# Interface substitutions in a minibinder against an AbiEi antitoxin domain protein

The target was a bacterial AbiEi antitoxin C-terminal domain-containing protein.

Target sequence: MQLSEFIKERLSLEKYSFSTEELYTAIEKDKKYVKSDLSYLTKKGDIISLRKGFYLIIPPRYSKQAKLPIELYSDNLFKSIDRPYYIGLYSAAKFHGASHQQIQRDYIITSTPTLLDIDKGAINLRFFTISKWPRKNITTKKSDAGYFKISDSVLTAVDLIYHQTKLGGINRMLSVLEELIEEIQVSDLRDLLKWYPHKSALQRFGFLLEELQADEKLTSILFEYIDSNKFYPVLLSPKSNQKPGAVDNKWKVDVNIKLESDL

Starting binder sequence: MGRLSPKARKNLLDFLEDLKEEFPDNPEVQEYADDAIAFLEGGGGAEGLRAQIARTRAMIAYFREREDPLEDQLVYILAKLEAAQ

Folding the sequences together gives this model.
């Protein structure tokens, strides 16, 4: 089988990516000749070398922008490097119907060790790592290319708040958080609270839930969990240059910035 | 420390005592907490405040390197100390 036939076959099956391991298993050709063919197709723009040993196939309907939706290849990418993943942050928020006026980047959470960010033309991937993999709150969805994994609405919200200093701050995410909280199920919140380790992010989340007028069921459950043990004041915005103010809420959040939605 | 109310000082002292209980076998945490308690109870001049700020920054780096969520509480302490400068 020639490389061009391999690519046509994968496209006919709605498979928009391949590893070199998958290719060598299918082709049985001398690696030297396959490598030359890959370079040629990459120069033509028929494929993109996303990272060493992994390629995207750009079908005609995406050829103008040379961009694939992340859900068409993320699962195969992480299988090829044998790492767990989920699409998270602003990228997961889109799948939950929470729109954002944002930088044109896609966000993936994976386990340690660190992955370098990928910038290949219109494809811009940001990787965040965690040392202890979540037991809950990762869901599976379908795309044209098969299944992929995303954080549920509540993990998406707390991850956004936890990573706020790398995501442009709290004010940038307020409209996204407002839309996400309408999608949060009580059962998903209870699942999160069984394993989520960052109590300060939960304090900030509880304060923001009240500010955004979320369902009192959510705030009651979250506060009961937080208040079950001692907890201490935290800044709403931990890297703000603003002086700390007073703590006058039950979440013990020092509101050290002015909350202003960009909408 | 003219900016720290009695309630805020008590809350910070309570946190520091809890920190010592949580890390009983960690001499770096014990030393930090003891120094911070002594500073909060004894007060100090501008030099004492600068020294406590420096110790708090070092402890933040210590917890950050270990990905310990207590980093955020120390960032709060740092913010209070810097506001008193």
């Amino acid at each position: 089988m020639q490389l061009s036939e391999f690519i046509k076959e994968r496209l006919s099956l709605e498979k928009y990516s391949f590893s070199t391991e998958e290719l060598y298993t299918a082709i049985e050709k001398d690696k030297k000749y396959v490598k030359s063919d890959l370079s040629y197709l990459t120069k033509k723009g028929d494929i993109i070398s996303l990272r060493k040993g992994f390629y995207l196939i750009i079908p005609p309907r995406y050829s103008k922008q040379a961009k694939l939706p992340i859900e068409l290849y993320s699962d195969n990418l992480f299988k090829s490097i044998d790492r767990p993943y989920y699409i998270g942050l602003y990228s997961a928020a889109k799948f939950h119907g929470a729109s954002h006026q944002q930088i044109q980047r896609d966000y993936i959470i994976t386990s340690t060790p660190t992955l370098l960010d990928i910038d290949k033309g219109a494809i811009n991937l940001r990787f965040f790592t965690i040392s202890k993999w979540p037991r809950k709150n990762i869901t599976t969805k379908k795309s044209d290319a098969g299944y992929f994994k995303i954080s549920d609405s509540v993990l998406t919200a707390v991850d956004l708040i936890y990573h706020q200093t790398k995501l442009g701050g709290i004010n940038r995410m307020l409209s996204v958080l407002e839309e996400l909280i309408e999608e949060i199920q009580v059962s998903d919140l209870r699942d999160l609270l069984k394993w989520y380790p960052h109590k300060s992010a939960l304090q900030r989340f509880g304060f923001l839930l009240e500010e955004l007028q979320a369902d009192e069921k959510l705030t009651s459950i979250l506060f009961e969990y937080i208040d079950s043990n001692k907890f201490y004041p935290v800044l709403l915005s931990p890297k703000s240059n603003q002086k700390p103010g007073a703590v006058d809420n039950k979440w013990k959040v020092d509101v050290n910035i002015k909350l202003e939605s960009d909408l | 420390m003219g900016r720290l109310s009695p309630k805020a000082r008590k809350n910070l002292l309570d946190f520091l005592e809890d920190l010592k209980e949580e890390f009983p076998d960690n001499p770096e945490v014990q030393e930090y907490a003891d120094d911070a308690i002594a500073f909060l109870e004894g007060g100090g001049g501008a030099e004492g405040l600068r020294a406590q700020i420096a110790r708090t920054r070092a402890m933040i780096a210590y917890f950050r390197e270990r990905e310990d969520p207590l980093e955020d509480q120390l960032v709060y302490i740092l913010a209070k100390l810097e506001a008193a400068q």

All structures and binding changes described here are computational predictions, not experimental observations.

## Helix 4 and the target loop around V234

The first candidate carried Y76F in binder helix 4, where the tyrosine lay against target P233, V234, L235 and D254. The predicted grip on the target stayed about the same, so the starting design remained the template for further substitutions. F76 kept these contacts and added target V247, suggesting that the hydroxyl contributed little.

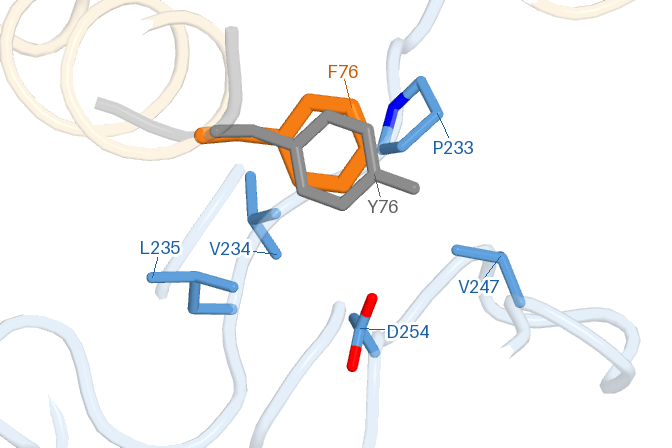
Y76F, with the old side chain in gray, the new one in orange, and target P233, V234, L235, V247 and D254 in blue. In every panel, a dashed line is a polar contact in that particular model; some don't hold up in repeat predictions, and the text doesn't count them.

Y76W replaced the same tyrosine with a larger aromatic residue. Predicted binding improved, and this candidate became the template. W76 retained the tyrosine's partners, reached target V247 and hydrogen-bonded to target D254. Since phenylalanine had reached V247 without benefit, the gain probably came from the broader indole ring, its hydrogen bond, or both.

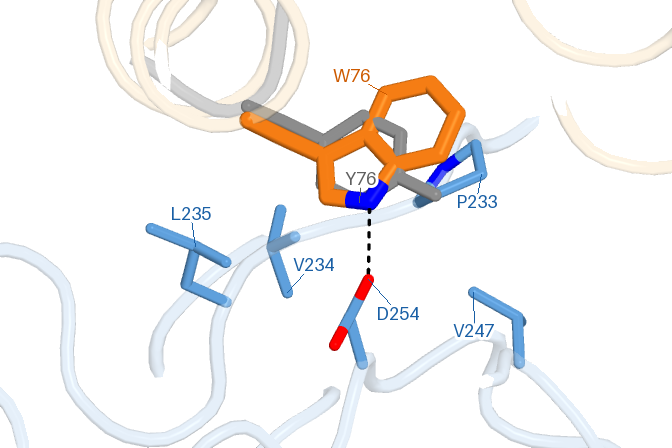
Y76W beside target P233, V234, L235, V247 and D254.

## Polar contacts around target S200, R204 and Y232

D72W replaced a helix 4 aspartate that hydrogen-bonded to target S200 and formed a salt bridge with target R204. Modelled binding got far worse, and the template was kept. The candidate could not be placed reliably on the target, plausibly because a bulky, neutral ring cannot stand in for a small carboxylate paired with arginine.

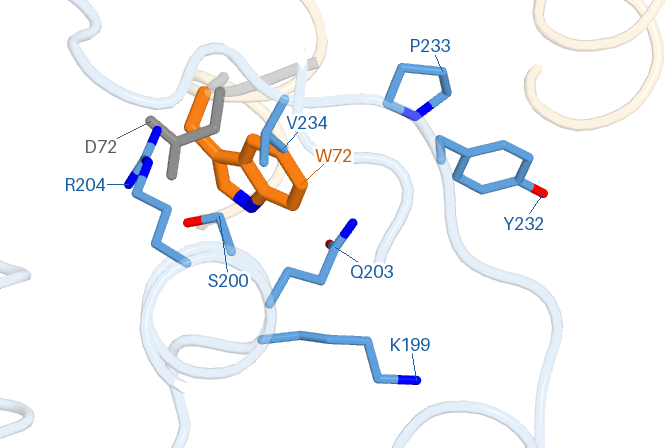
D72W superimposed on the template's pose, with target S200, Q203, R204 and V234 among the residues shown.

The next candidate combined F15V, E67R and D72L. In the template, F15 of helix 1 rested on target Y232, loop residue E67 grazed target S131, and D72 engaged target S200 and R204. The substitutions rendered the binder far less potent in the prediction and were dropped. No dependable binding arrangement emerged. Leucine resembles aspartate in shape but lacks its charge, a possible cause that could not be separated from the other changes.

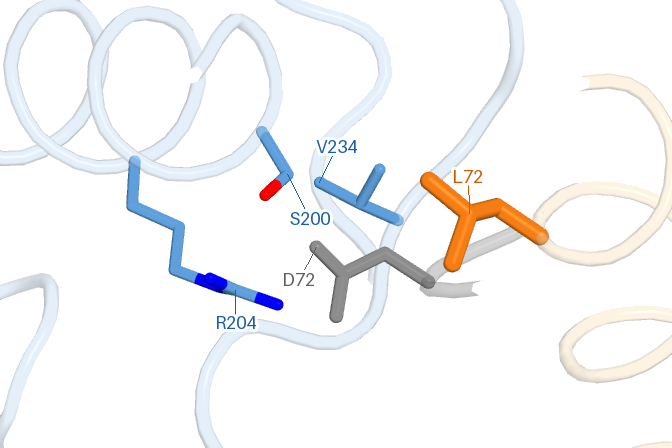
D72L near target S200, R204 and V234.

K7N, D18Q and D72S removed three charges. Besides the D72 pairing with target S200 and R204, they affected two helix 1 contacts: K7 with the backbone of target V247, and D18 with target K230 and Y232. The computed verdict was a large loss, and the template stood. The complex had no well-defined geometry, hinting that polarity without charge was insufficient at one or more of these positions.

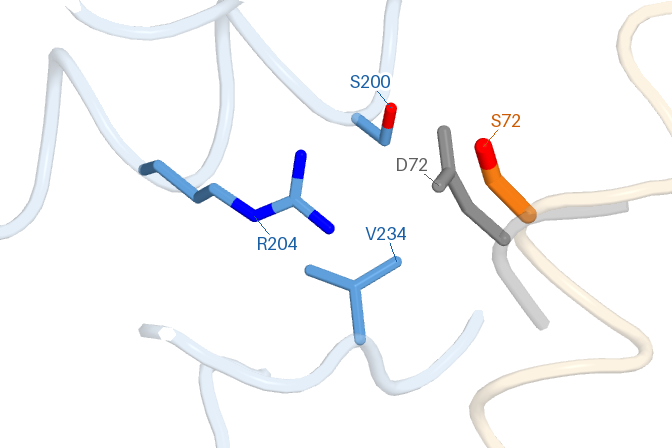
D72S overlaid on the template's pose, beside target S200, R204 and V234.

Q73N shortened a helix 4 glutamine that leaned on target Y232 and V234. The substitution was predicted to be beneficial and was carried forward. N73 still touched Y232 and now hydrogen-bonded to the backbone of target Y232 and P233. Removing one methylene apparently set the amide at a better distance from the loop's main chain.

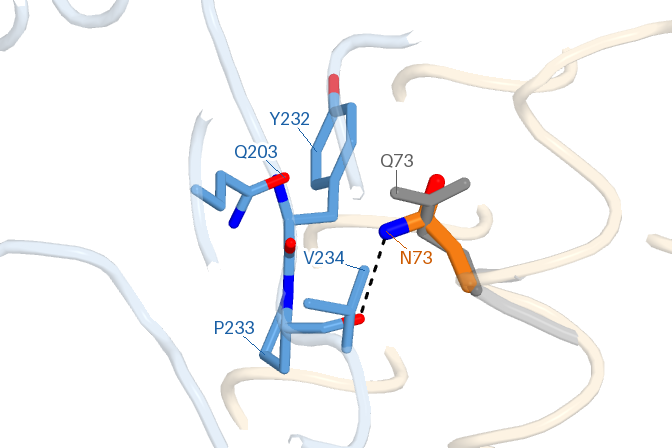
Q73N with target Q203, Y232, P233 and V234.

The binder was next altered by D18V, P69W and D72Y. D18 had paired with target K230 and Y232, P69 of helix 4 had brushed target P197, and D72 had held target S200 and R204. The predicted grip loosened greatly, and the candidate was set aside. Its position on the target was uncertain, so lost salt bridges and added bulk both remained possible explanations.

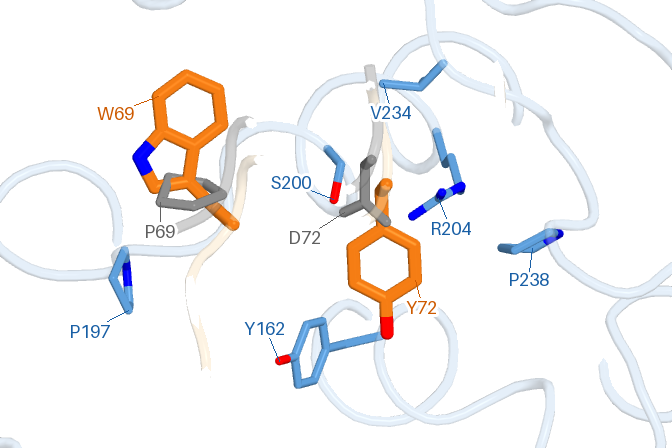
D72Y and P69W amid target Y162, P197, S200, R204, V234 and P238.

## The target surface around L235, P244 and V247

K7I, E67H and A79M were introduced together. K7 had hydrogen-bonded to the backbone of target V247 and E67 to target S131, while A79 of helix 4 sat against target L235 and P244. Computed binding deteriorated sharply, leaving the template unchanged. I7 only skimmed target V247 and D248, and H67 had no lasting partner. M79 kept the alanine's contacts, and binder K80 gained a salt bridge to target D254. The lost hydrogen bonds or crowding by methionine may have outweighed that addition.

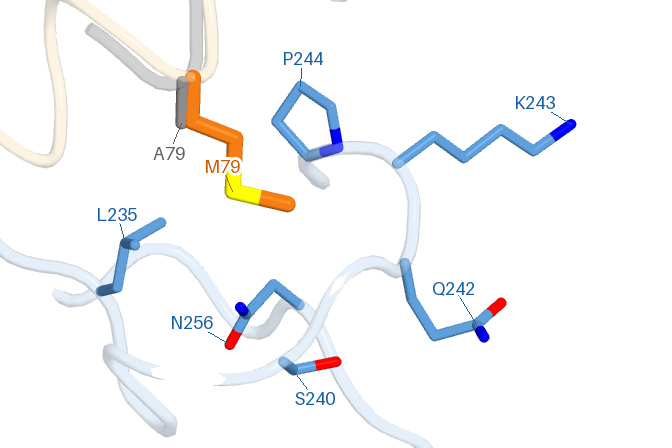
A79M with target L235, P244 and surrounding residues.

Another candidate carried D18L, W76E and A83F. D18 had engaged target K230 and Y232, W76 had covered target P233 to L235, V247 and D254, and A83 of helix 4 had touched target P244. Predicted binding became much worse, and none of the substitutions was retained. No credible docking emerged. Glutamate would remove the aromatic surface and bring a negative charge near D254, although the other substitutions may also have contributed.

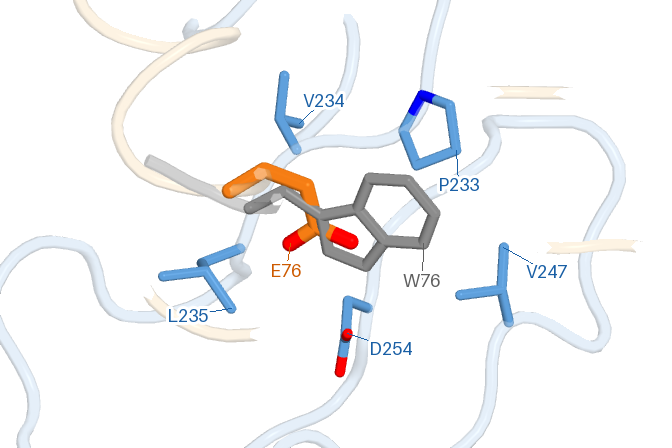
W76E against target P233, V234, L235, V247 and D254.

A79T alone changed the alanine that met target L235 and P244. It left the binder less potent in the model and was not adopted. T79 touched the same residues, and binder K80 again formed a salt bridge with target D254. These contacts did not explain the loss, though a branched, polar side chain may suit this nonpolar spot less well than a methyl group.

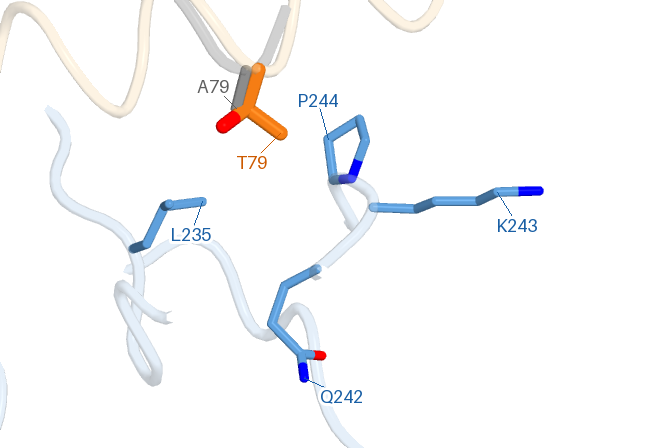
A79T beside target L235, Q242, K243 and P244.

A79R put a long, charged side chain in place of the same alanine. The predicted result was a loss, so A79 stayed. R79 kept contact with target L235 and hydrogen-bonded to the backbone of target S240, but no longer met target P244. Together with the threonine and methionine candidates, this suggested that a small residue fits best here.

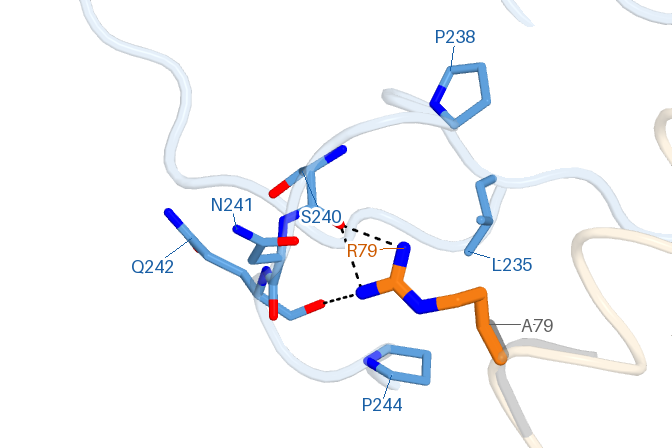
A79R with target L235, P238, S240, N241, Q242 and P244.

K7R exchanged the helix 1 lysine that hydrogen-bonded to the backbone of target V247. The change was computed to be largely inconsequential, and the template kept K7. R7 formed a salt bridge with target D248 instead, apparently trading one polar contact for another of similar value.

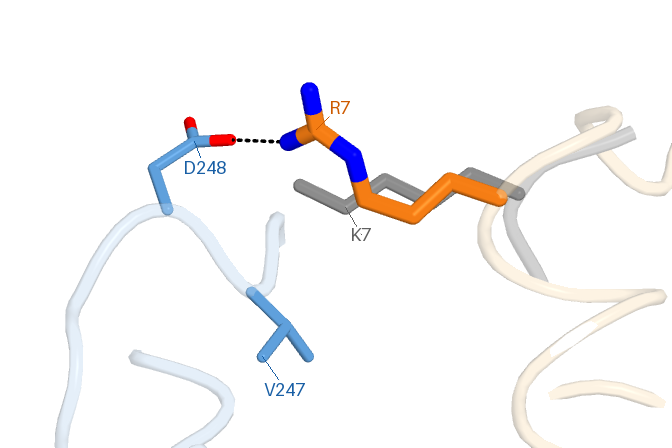
K7R near target V247 and D248.

## Helices 1 and 4 along the target's Y232 loop

F15W, W76Y and K80M were combined. F15 had contacted target Y232, and W76 the patch around target V234 and D254. K80 of helix 4 had lain along target P244 and hydrogen-bonded to the backbone of target G245. The modelled grip loosened, and the template was retained. W15 still met Y232, and Y76 hydrogen-bonded to D254 but lost V247, while M80 kept only P244. The smaller ring at 76 and the missing G245 bond were plausible causes, though neither was isolated here.

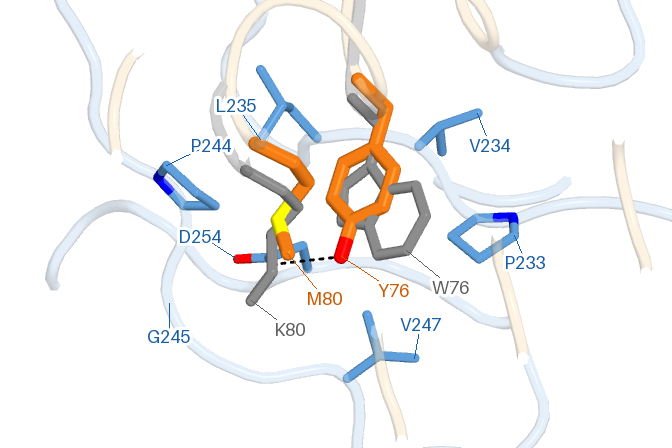
W76Y and K80M with target P233, V234, L235, P244, G245, V247 and D254.

F15Y, D72A and W76F altered the residues facing target Y232, the S200 and R204 pair, and the V234 patch, respectively. Predicted binding deteriorated severely, and the candidate was discarded. The binder shifted on the target. Y15 gained a hydrogen bond to the backbone of target P233, but A72 made only glancing contacts, and F76 lost V247 and the D254 hydrogen bond. Binder N73 also lost its hold on target Y232 and P233. This was consistent with D72 helping to position helix 4.

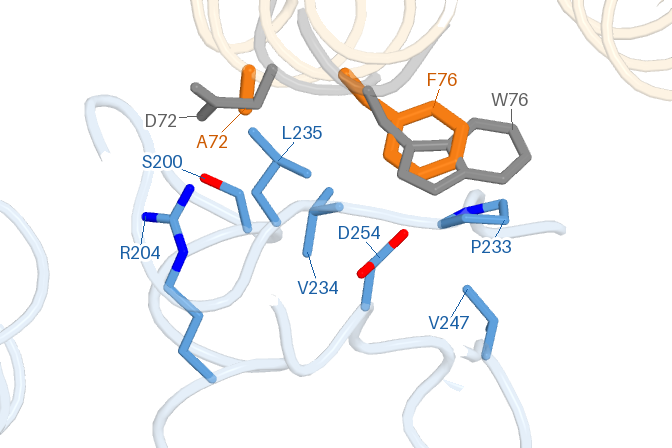
W76F and D72A with target S200, R204, P233, V234, L235, V247 and D254.

V75I enlarged a helix 4 valine that lightly touched target L235 and P238. Computed binding stayed roughly where it was, and V75 was kept. I75 settled against P238, but that closer contact seemed to add little.

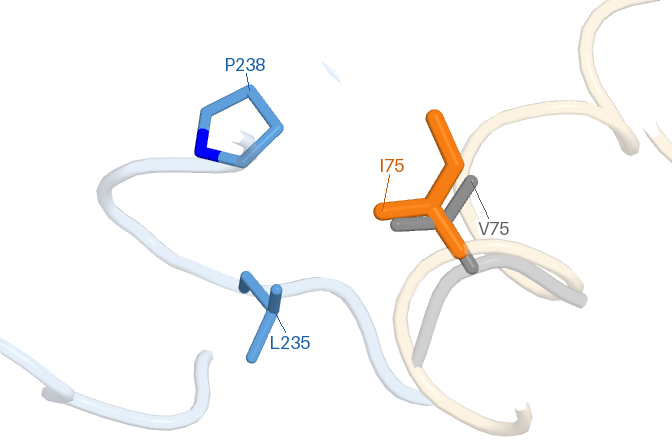
V75I beside target L235 and P238.

F15L, D18F and E28A were made together. F15 had rested on target Y232, and D18 had formed a salt bridge with target K230 and a hydrogen bond with Y232. E28 of helix 2 had no persistent target contact. The substitutions rendered the binder more potent in the prediction, and this candidate became the template. L15 and F18 both lay against Y232, while the polar contacts of position 18 and the packing of binder N73 against Y232 disappeared. A nonpolar cover for the tyrosine may have more than compensated, but no single substitution could be credited.

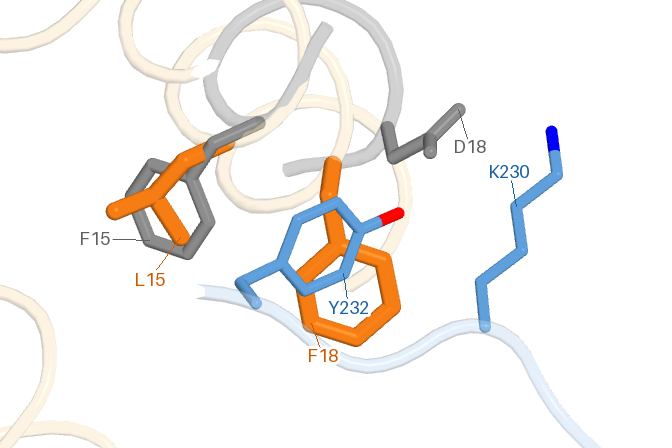
D18F and F15L with target K230 and Y232.

## The complete interface

The best design carried F15L, D18F, E28A, Q73N and Y76W, and was predicted to bind far better than the starting design, with a confidently modelled interface.

Final binder sequence: MGRLSPKARKNLLDLLEFLKEEFPDNPAVQEYADDAIAFLEGGGGAEGLRAQIARTRAMIAYFREREDPLEDNLVWILAKLEAAQ

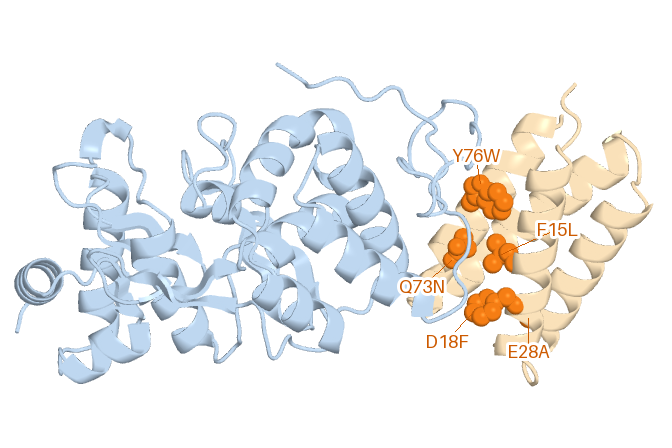
The whole final complex, with the target in pale blue, the binder in pale orange, and side chains that differ from the start as orange spheres.

The predictions favored an interface carried mainly by binder helix 4. They preferred tryptophan at 76, covering target P233 to L235 and hydrogen-bonding to D254, and the short amide of asparagine at 73, facing the backbone of target Y232 and P233. They also favored aspartate at 72 opposite target S200 and R204. Every candidate lacking it fared far worse, although only D72W changed that position alone. Near target P244, alanine was preferred at 79, and the best design retained K80 and A83.

On binder helix 1, the predictions favored a combination that set leucine at 15 and phenylalanine at 18 against target Y232, and accepted lysine or arginine at 7 near target V247 and D248. They argued against enlarging position 79 and, on evidence mostly from combined substitutions, against removing the charge at 72, placing an acid at 76, or giving up the hydrogen bonds to the target backbone at G245 and V247.